Mutations in a minibinder against a PadR family regulator

The target was a PadR family transcriptional regulator from Eubacteriales.

Target sequence: MYAIYLVLLGIKIIERGIMANQSINQFKKGILPMLILQIISDEKDYGYNIVNRFNARCVAGMDIKEGTLYPILHRLEEDGAIASEWVMTSENGKPKKFYKITEEGKLLLEEQWNCWMQIEGMVRDFEKKHISD

Starting binder sequence: MDEEEFDEFYEFLSPETRKEYIREKRRLLEEMAKVTAAYKKGKIGYEEFSRRMDEIWREMVDLYIKIMQKEFDRTQEEVEKEAEEEE

Predicted complex (target, then binder):
């Protein structure tokens, strides 16, 4: 709870100077850990490449940086949803932390998608009433 | 860690907090470099390398969280001051 909330609050502090994208940033906070877990579930990877894979699929204004990602990954690892190891990528390269989803993580991810689908259904119901204006 | 990773983050920190963050981050990166060098030279095995890297990594994440909390607390104090002045 603490680490994820503090990271999301840090994103909000950084984004105070960018008024045009406030709505998207609000929704990003609520779903980011689930989407990161989904990325890792699709294929295990290094942190910087997880960022690239997320950003390749996100809408404008939802892109992330590694500084936002790593606290989320740390919390997911603490919760047992992912596991990690250090890999030497080349003789002259720096070590990189490699992440993969655990069995507990797969169960969590399924639960989170079920919860999201319920929320999506509620939002769509409100949307129908809004559009009929 | 890439320098690009924290560019926007640095810009929003107060000068005092930014200085603290840069100093503490540099120490942790130097420790990672020492542990990595020891592993590459064969002075420690993978288990010891991984354990020490995980300890330093945890400190790095804790540092980031600590710095974010400091900036959040400062911002909340500014908001509270503005609310009192509008009364």
């Amino acid at each position: 709870m603490y680490a994820i909330y503090l990271v999301l609050l840090g994103i909000k502090i950084i984004e105070r100077g960018i008024m045009a994208n406030q709505s998207i940033n609000q929704f990003k906070k609520g779903i980011l850990p689930m989407l990161i877990l989904q990325i890792i579930s699709d294929e295990k990877d290094y942190g910087y490449n997880i960022v690239n894979r997320f950003n390749a699929r996100c809408v404008a204004g939802m892109d992330i940086k590694e500084g936002t990602l790593y606290p989320i990954l740390h919390r997911l690892e603490e919760d047992g949803a992912i596991a990690s190891e250090w890999v030497m990528t080349s003789e002259n390269g720096k070590p990189k932390k490699f992440y993969k989803i655990t069995e507990e993580g797969k169960l969590l991810l399924e639960e989170q998608w079920n919860c999201w689908m319920q929320i999506e259904g509620m939002v769509r119901d409100f949307e129908k009433k809004h559009i009929s204006d | 860690m890439d320098e690009e990773e924290f560019d926007e983050f640095y810009e929003f920190l107060s000068p005092e907090t930014r200085k603290e963050y840069i100093r503490e981050k540099r120490r942790l990166l130097e420790e990672m470099a020492k542990v990595t060098a020891a592993y590459k030279k064969g002075k420690i095995g993978y288990e010891e390398f991984s354990r020490r890297m995980d300890e330093i990594w945890r400190e790095m994440v804790d540092l980031y969280i600590k710095i974010m909390q400091k900036e959040f607390d400062r911002t909340q104090e500014e908001v509270e001051k503005e609310a009192e002045e509008e009364e």

The structures and binding effects here were not measured; they are a prediction model's guesses, presumably reasonable ones.

The first variant carried the binder mutations W57V, F72Y and Q76Y, all in helix 3. W57 had rested against target Y70, W86 and K97, and F72 against target I13, while Q76 had no steady partner. The variant was predicted to bind worse, so the starting design remained the reference. The model could not place it with confidence. Losing the large indole was a plausible cause, though the mutations were not tested separately.

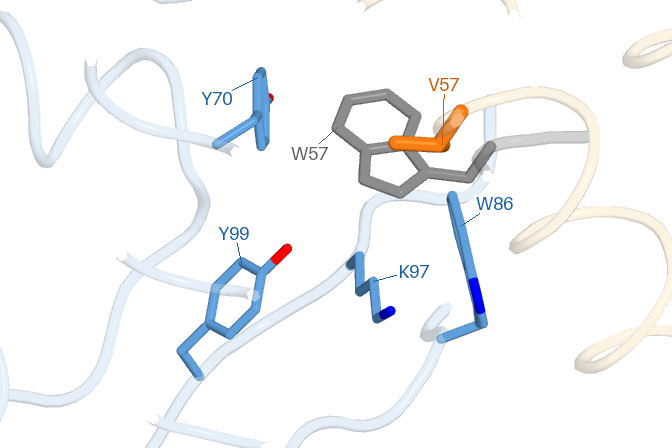
W57V with target Y70, W86, K97 and Y99, the old side chain in gray, the new in orange and target residues in blue. Each close-up shows one of several predicted models, with close polar atoms joined by dashes; the text counts only contacts that most of the models share.

F12L and Y64G came next. In helix 1, F12 had touched target I14; in helix 3, Y64 had covered target G67 and P71 and hydrogen-bonded to the G67 backbone. Predicted affinity hardly moved, and neither mutation was kept. In a shifted pose, L12 met target K12 and G64 had no lasting contact. The contacts did not explain why losing the tyrosine cost so little.

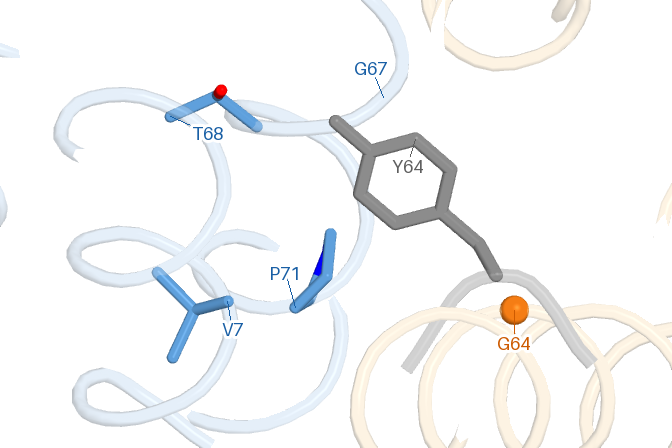
Y64G with target V7, G67, T68 and P71.

E5H was paired with F72W. E5, in the N-terminal loop, had lain against target Y70 and near the like-charged E66, while F72 had met target I13. The modelled interaction was about as strong as before, and the reference stood. H5 hydrogen-bonded to target E66 and Y70, but W72 lost touch with the target, so a gain and a loss may have cancelled.

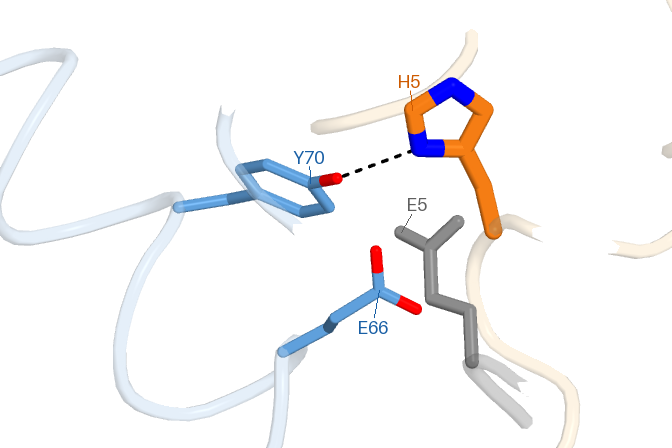
E5H with target E66 and Y70, the old binder laid onto the new pose.

In helix 3, R58M and T75I replaced an arginine lying against target H74 and a threonine grazing target I13. By the model, this variant was about as likely to bind as the reference, and it was set aside. The pose shifted, with M58 still against target H74 and I75 unengaged. Methionine could presumably stand in for the arginine's long aliphatic stem.

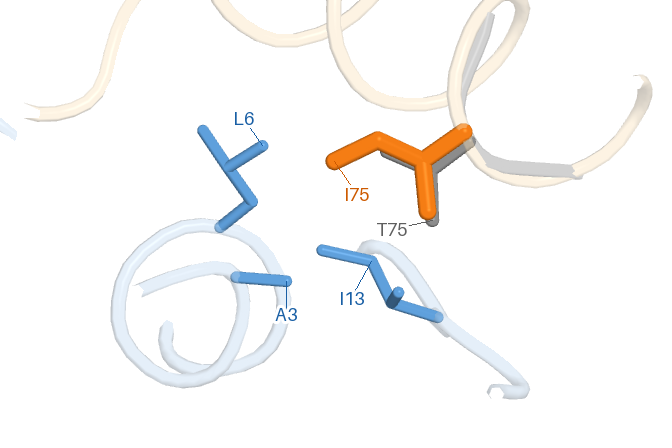
T75I with target A3, L6 and I13, the old binder laid onto the new pose.

M1I changed the N-terminal residue, which had no steady contact, and M68R changed a helix 3 residue resting on target G10. The pair was predicted to bind better and became the reference. The new side chains touched only lightly, I1 at target K94 and P95 and R68 at target T68. However, the pose moved: binder E8 formed a salt bridge with target K65, F12 leaned on that lysine, and F9 reached target G67. The benefit may have come from this reseating of helix 1.

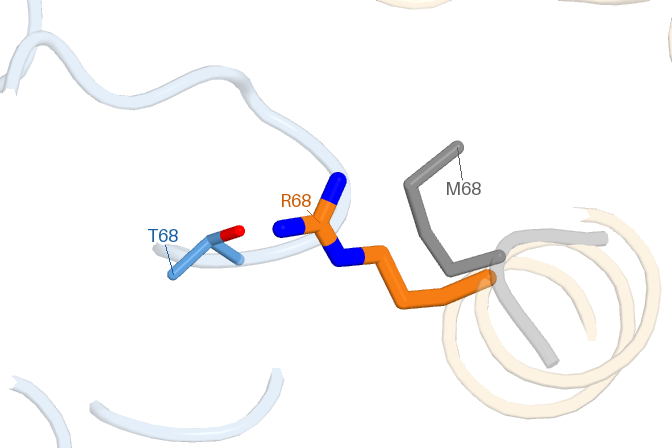
M68R with target T68, the old binder laid onto the new pose.

On that background, S50M and Q76A altered helix 3 residues that had brushed target W86 and Q22, respectively. Predicted affinity fell, and the reference was retained. M50 lay against target E85 and W86, A76 was unengaged, and binder Y46 lost its hydrogen bond to the target W86 backbone. The longer methionine may have gained its packing at that bond's expense.

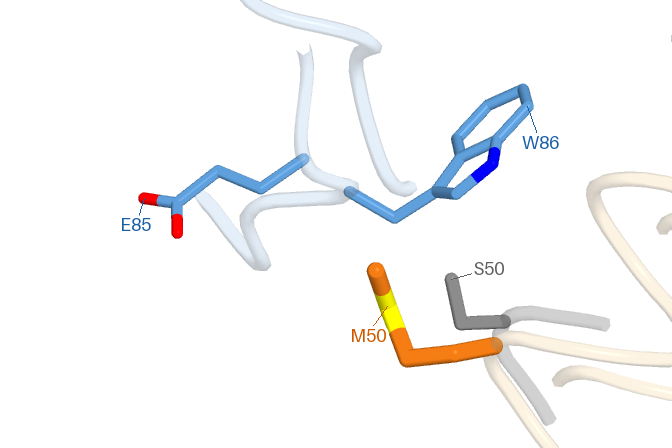
S50M with target E85 and W86.

F12W and F49Y changed the helix 1 phenylalanine on target K65 and the helix 3 phenylalanine on target W86 and P95. The modelled interaction got much weaker, and both were dropped. W12 found no stable partner, and Y49 kept target W86 but not P95. The salt bridge from binder E8 to target K65 also went. Perhaps one or both sites had little room for a larger ring or an added hydroxyl.

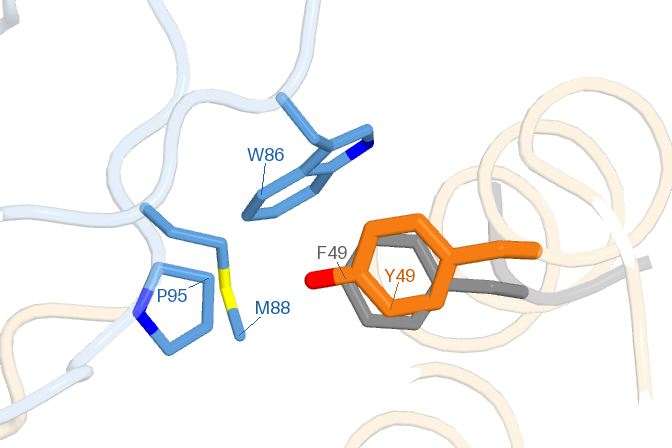
F49Y with target W86, M88 and P95.

The next variant combined E4W, F9W and E87Q. E4, in the N-terminal loop, had no regular partner, F9 in helix 1 sat on target G67, and the C-terminal E87 grazed target I11. Predicted affinity rose, and this became the reference. W4 lay against target K94 and P95 and hydrogen-bonded to the P95 backbone, W9 spread over target K65, E66 and G67, and Q87 was free. In the shifted pose, binder E3 and D7 gained hydrogen bonds to the backbones of target K97 and E66, respectively. The broad indoles probably helped settle the N-terminal segment onto the target, although no mutation could be credited alone.

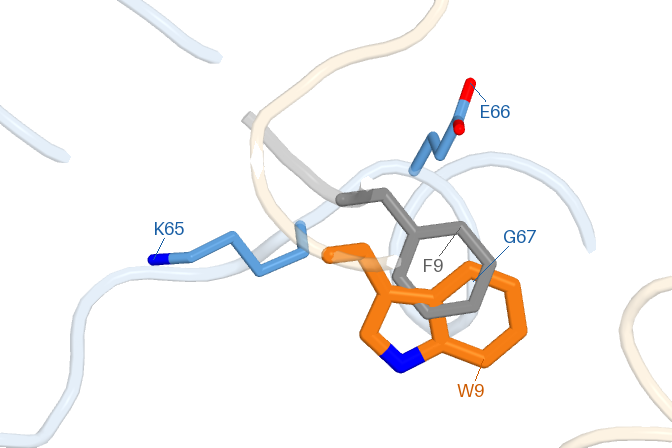
F9W with target K65, E66 and G67.

I1L was then tried with M53F. By now I1 was nestled against target V51 and E66, and M53 in helix 3 touched target W86. The variant was predicted to bind much worse and was discarded. F53 reached both W86 and P95 of the target, but L1 came away, and the hydrogen bonds from binder E3 and D7 disappeared. The extra aromatic contact apparently could not make up for a loosened loop.

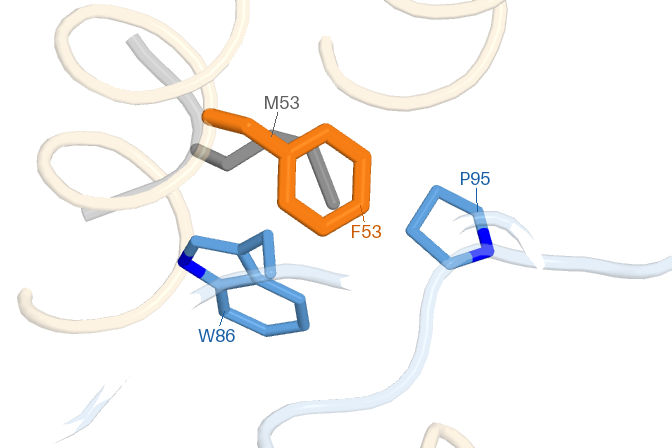
M53F with target W86 and P95.

E5S, D7L and K25S all removed charges near target E66. E5 had skimmed it, and K25 in helix 2 had formed a salt bridge with it. D7 had touched target K65 and E66, bonding to the latter's backbone despite their like charges. Together the mutations were expected to hurt greatly, and none was kept. No replacement held a steady contact, and binder Y21 and Y64 also lost their hydrogen bonds to target E66. This polar network seemed to be worth more than any relief from repulsion.

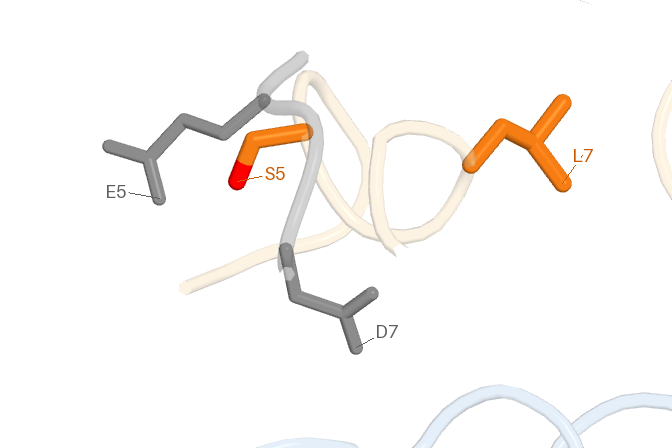
D7L and E5S, the old binder laid onto the new pose, with no target residue close enough to draw.

Another variant joined D2L to W9S. D2 had contacted target Y48 and formed a salt bridge with target K96, while W9 had covered target K65 through G67. Predicted affinity fell sharply, leaving the reference in place. L2 was disengaged, S9 only grazed target K65, and binder E3 and D7 lost their bonds to the target backbone. Leucine cannot pair with a charge and serine offers little surface, so either could have released the loop.

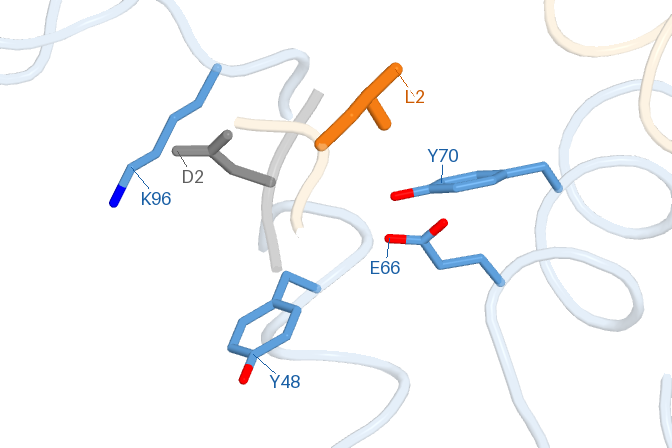
D2L with target Y48, E66, Y70 and K96.

W4F and R68M replaced the tryptophan on target K94 and P95 and the arginine that now hydrogen-bonded to the target G67 backbone. By the model, the variant was far less likely to bind, and it was not carried forward. The pose changed, with F4 off the target and M68 against target L8. Both replacements retain nonpolar bulk but lack a side-chain hydrogen-bond donor, which may have mattered beside exposed target backbone.

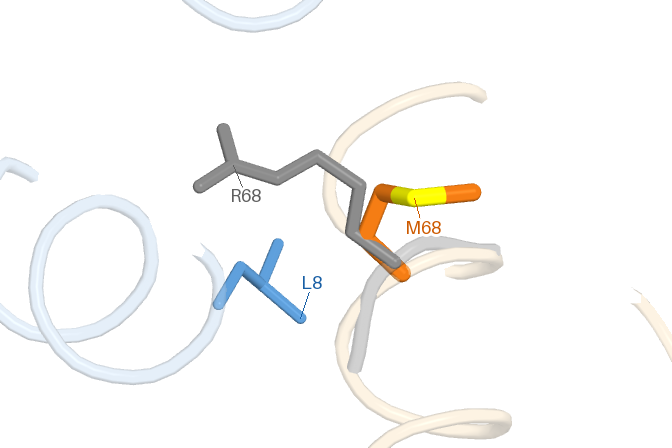
R68M with target L8, the old binder laid onto the new pose.

F6K, T36Y and R68E were made together. F6 in the loop had brushed target E66, T36 in helix 2 had rested on target P95, and R68 had held target G67. The modelled interaction weakened greatly, and the reference stayed. Y36 touched target M88 and P95 and bonded to the target G93 backbone, but K6 was unengaged, E68 only skimmed target G67 and T68, and binder E3 and D7 lost their backbone partners. Glutamate cannot donate a hydrogen bond as arginine does, which was one possible cause.

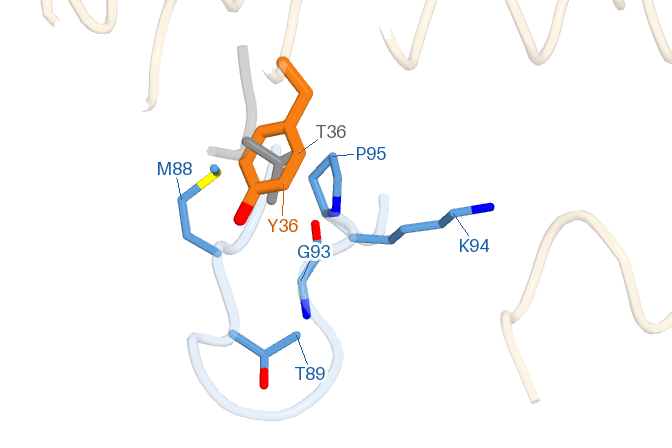
T36Y with target M88, T89, G93, K94 and P95.

D7E and W9L altered neighbours that both lay against target K65 and E66, with W9 extending to G67. This pair was expected to hurt and was left behind. E7 formed a salt bridge with target K65 in place of the aspartate's bond to the E66 backbone, and L9 had no stable contact. Binder D2 gained a salt bridge with target K94, while W4 left target P95. New charge pairs seemingly did not replace the fit of the shorter acid and the flat ring.

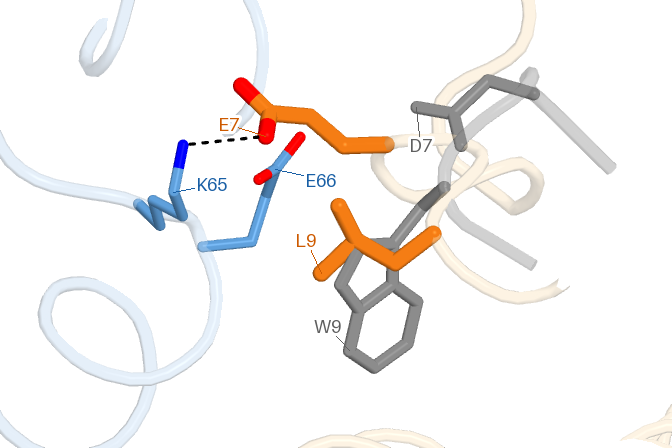
D7E and W9L with target K65 and E66, the old binder laid onto the new pose.

E3V, K25R and Q76T followed. E3 had lain against target W86, K96 and K97, bonding to the K97 backbone; K25 had paired with target E66; Q76 had been free. The variant was predicted to bind worse, so the reference held. V3 merely brushed target Y70, and neither R25 nor T76 engaged. Positive charge at binder position 25 was apparently not enough to preserve the salt bridge, at least with the loop also altered.

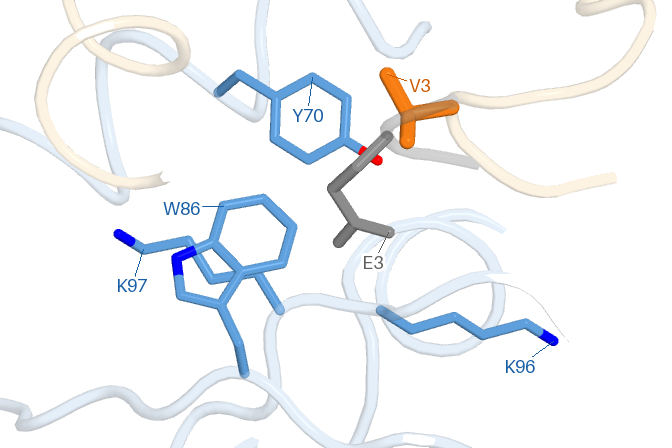
E3V with target Y70, W86, K96 and K97.

In helix 2, Y21F and K25N changed residues that had held target E66 by a hydrogen bond and a salt bridge, respectively. Predicted affinity dropped steeply, and neither was retained. F21 and N25 made no steady contact, and in the shifted pose binder Y64 also lost its bond to target E66, while E3 left target K97. The hydroxyl and the long charged side chain had probably helped fix the binder around that glutamate.

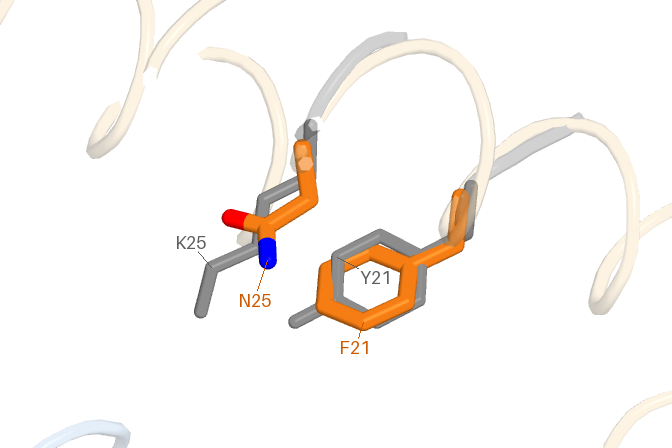
Y21F and K25N, the old binder laid onto the new pose, with no target residue close enough to draw.

D2H, M53N and Y64A spanned the loop and helix 3. D2 had met target Y48 and K96, and M53 target W86, while Y64 had bonded to target E66 and lain along G67, Y70 and P71. The model made this variant much less likely to bind, and it was rejected. N53 still touched target W86, but H2 and A64 lost contact. Removing Y64 had been tolerated alongside F12L in the starting design, so either its wider contacts now mattered more or the other mutations did the damage.

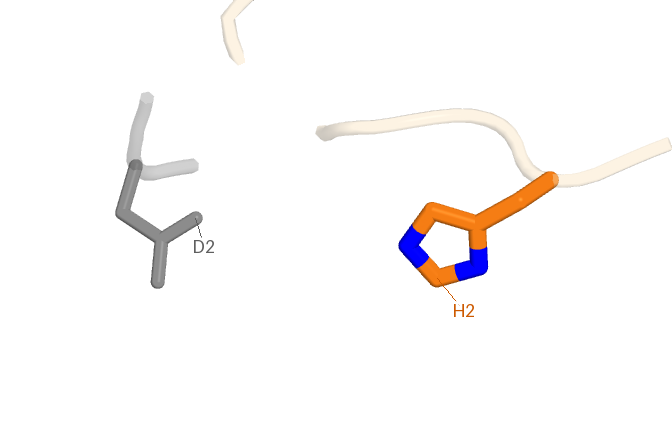
D2H, the old binder laid onto the new pose, with no target residue close enough to draw.

The best design overall carried M1I, E4W, F9W, M68R and E87Q. It was predicted to bind far better than the start, with a confidently modelled interface.

Final binder sequence: IDEWEFDEWYEFLSPETRKEYIREKRRLLEEMAKVTAAYKKGKIGYEEFSRRMDEIWREMVDLYIKIRQKEFDRTQEEVEKEAEEEQ

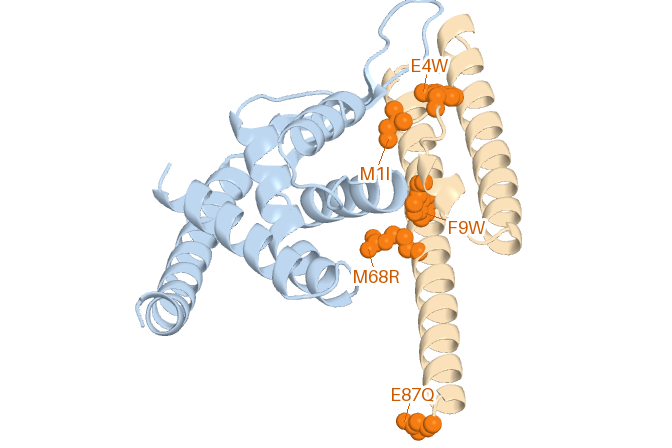
The final complex, with the target pale blue, the binder pale orange and side chains that differ from the start as orange spheres.

The predictions favored a binder with aromatic and nonpolar side chains, including F49, M53, W57 and V61, over target W86, P95, Y70 and P71. Polar contacts bordered this patch, from binder Y46 to the target W86 backbone and from binder D54 to target K97. They also favored an N-terminal segment lying along the target: isoleucine at binder position 1, acids at 2 and 3 beside target K96 and K97, tryptophans at 4 and 9, and aspartate at 7. Target E66 was best met by the hydroxyls of binder Y21 and Y64 and the charge of K25, and the target G67 backbone by a donor such as binder R68.

Because the mutations came in groups, each individual preference remained an inference. On the whole, the predictions argued against shrinking the interface tryptophans, stripping the polar partners from target E66, or adding bulk at binder positions 49, 50 and 53. A new local contact was not expected to pay when the N-terminal loop lost its hold.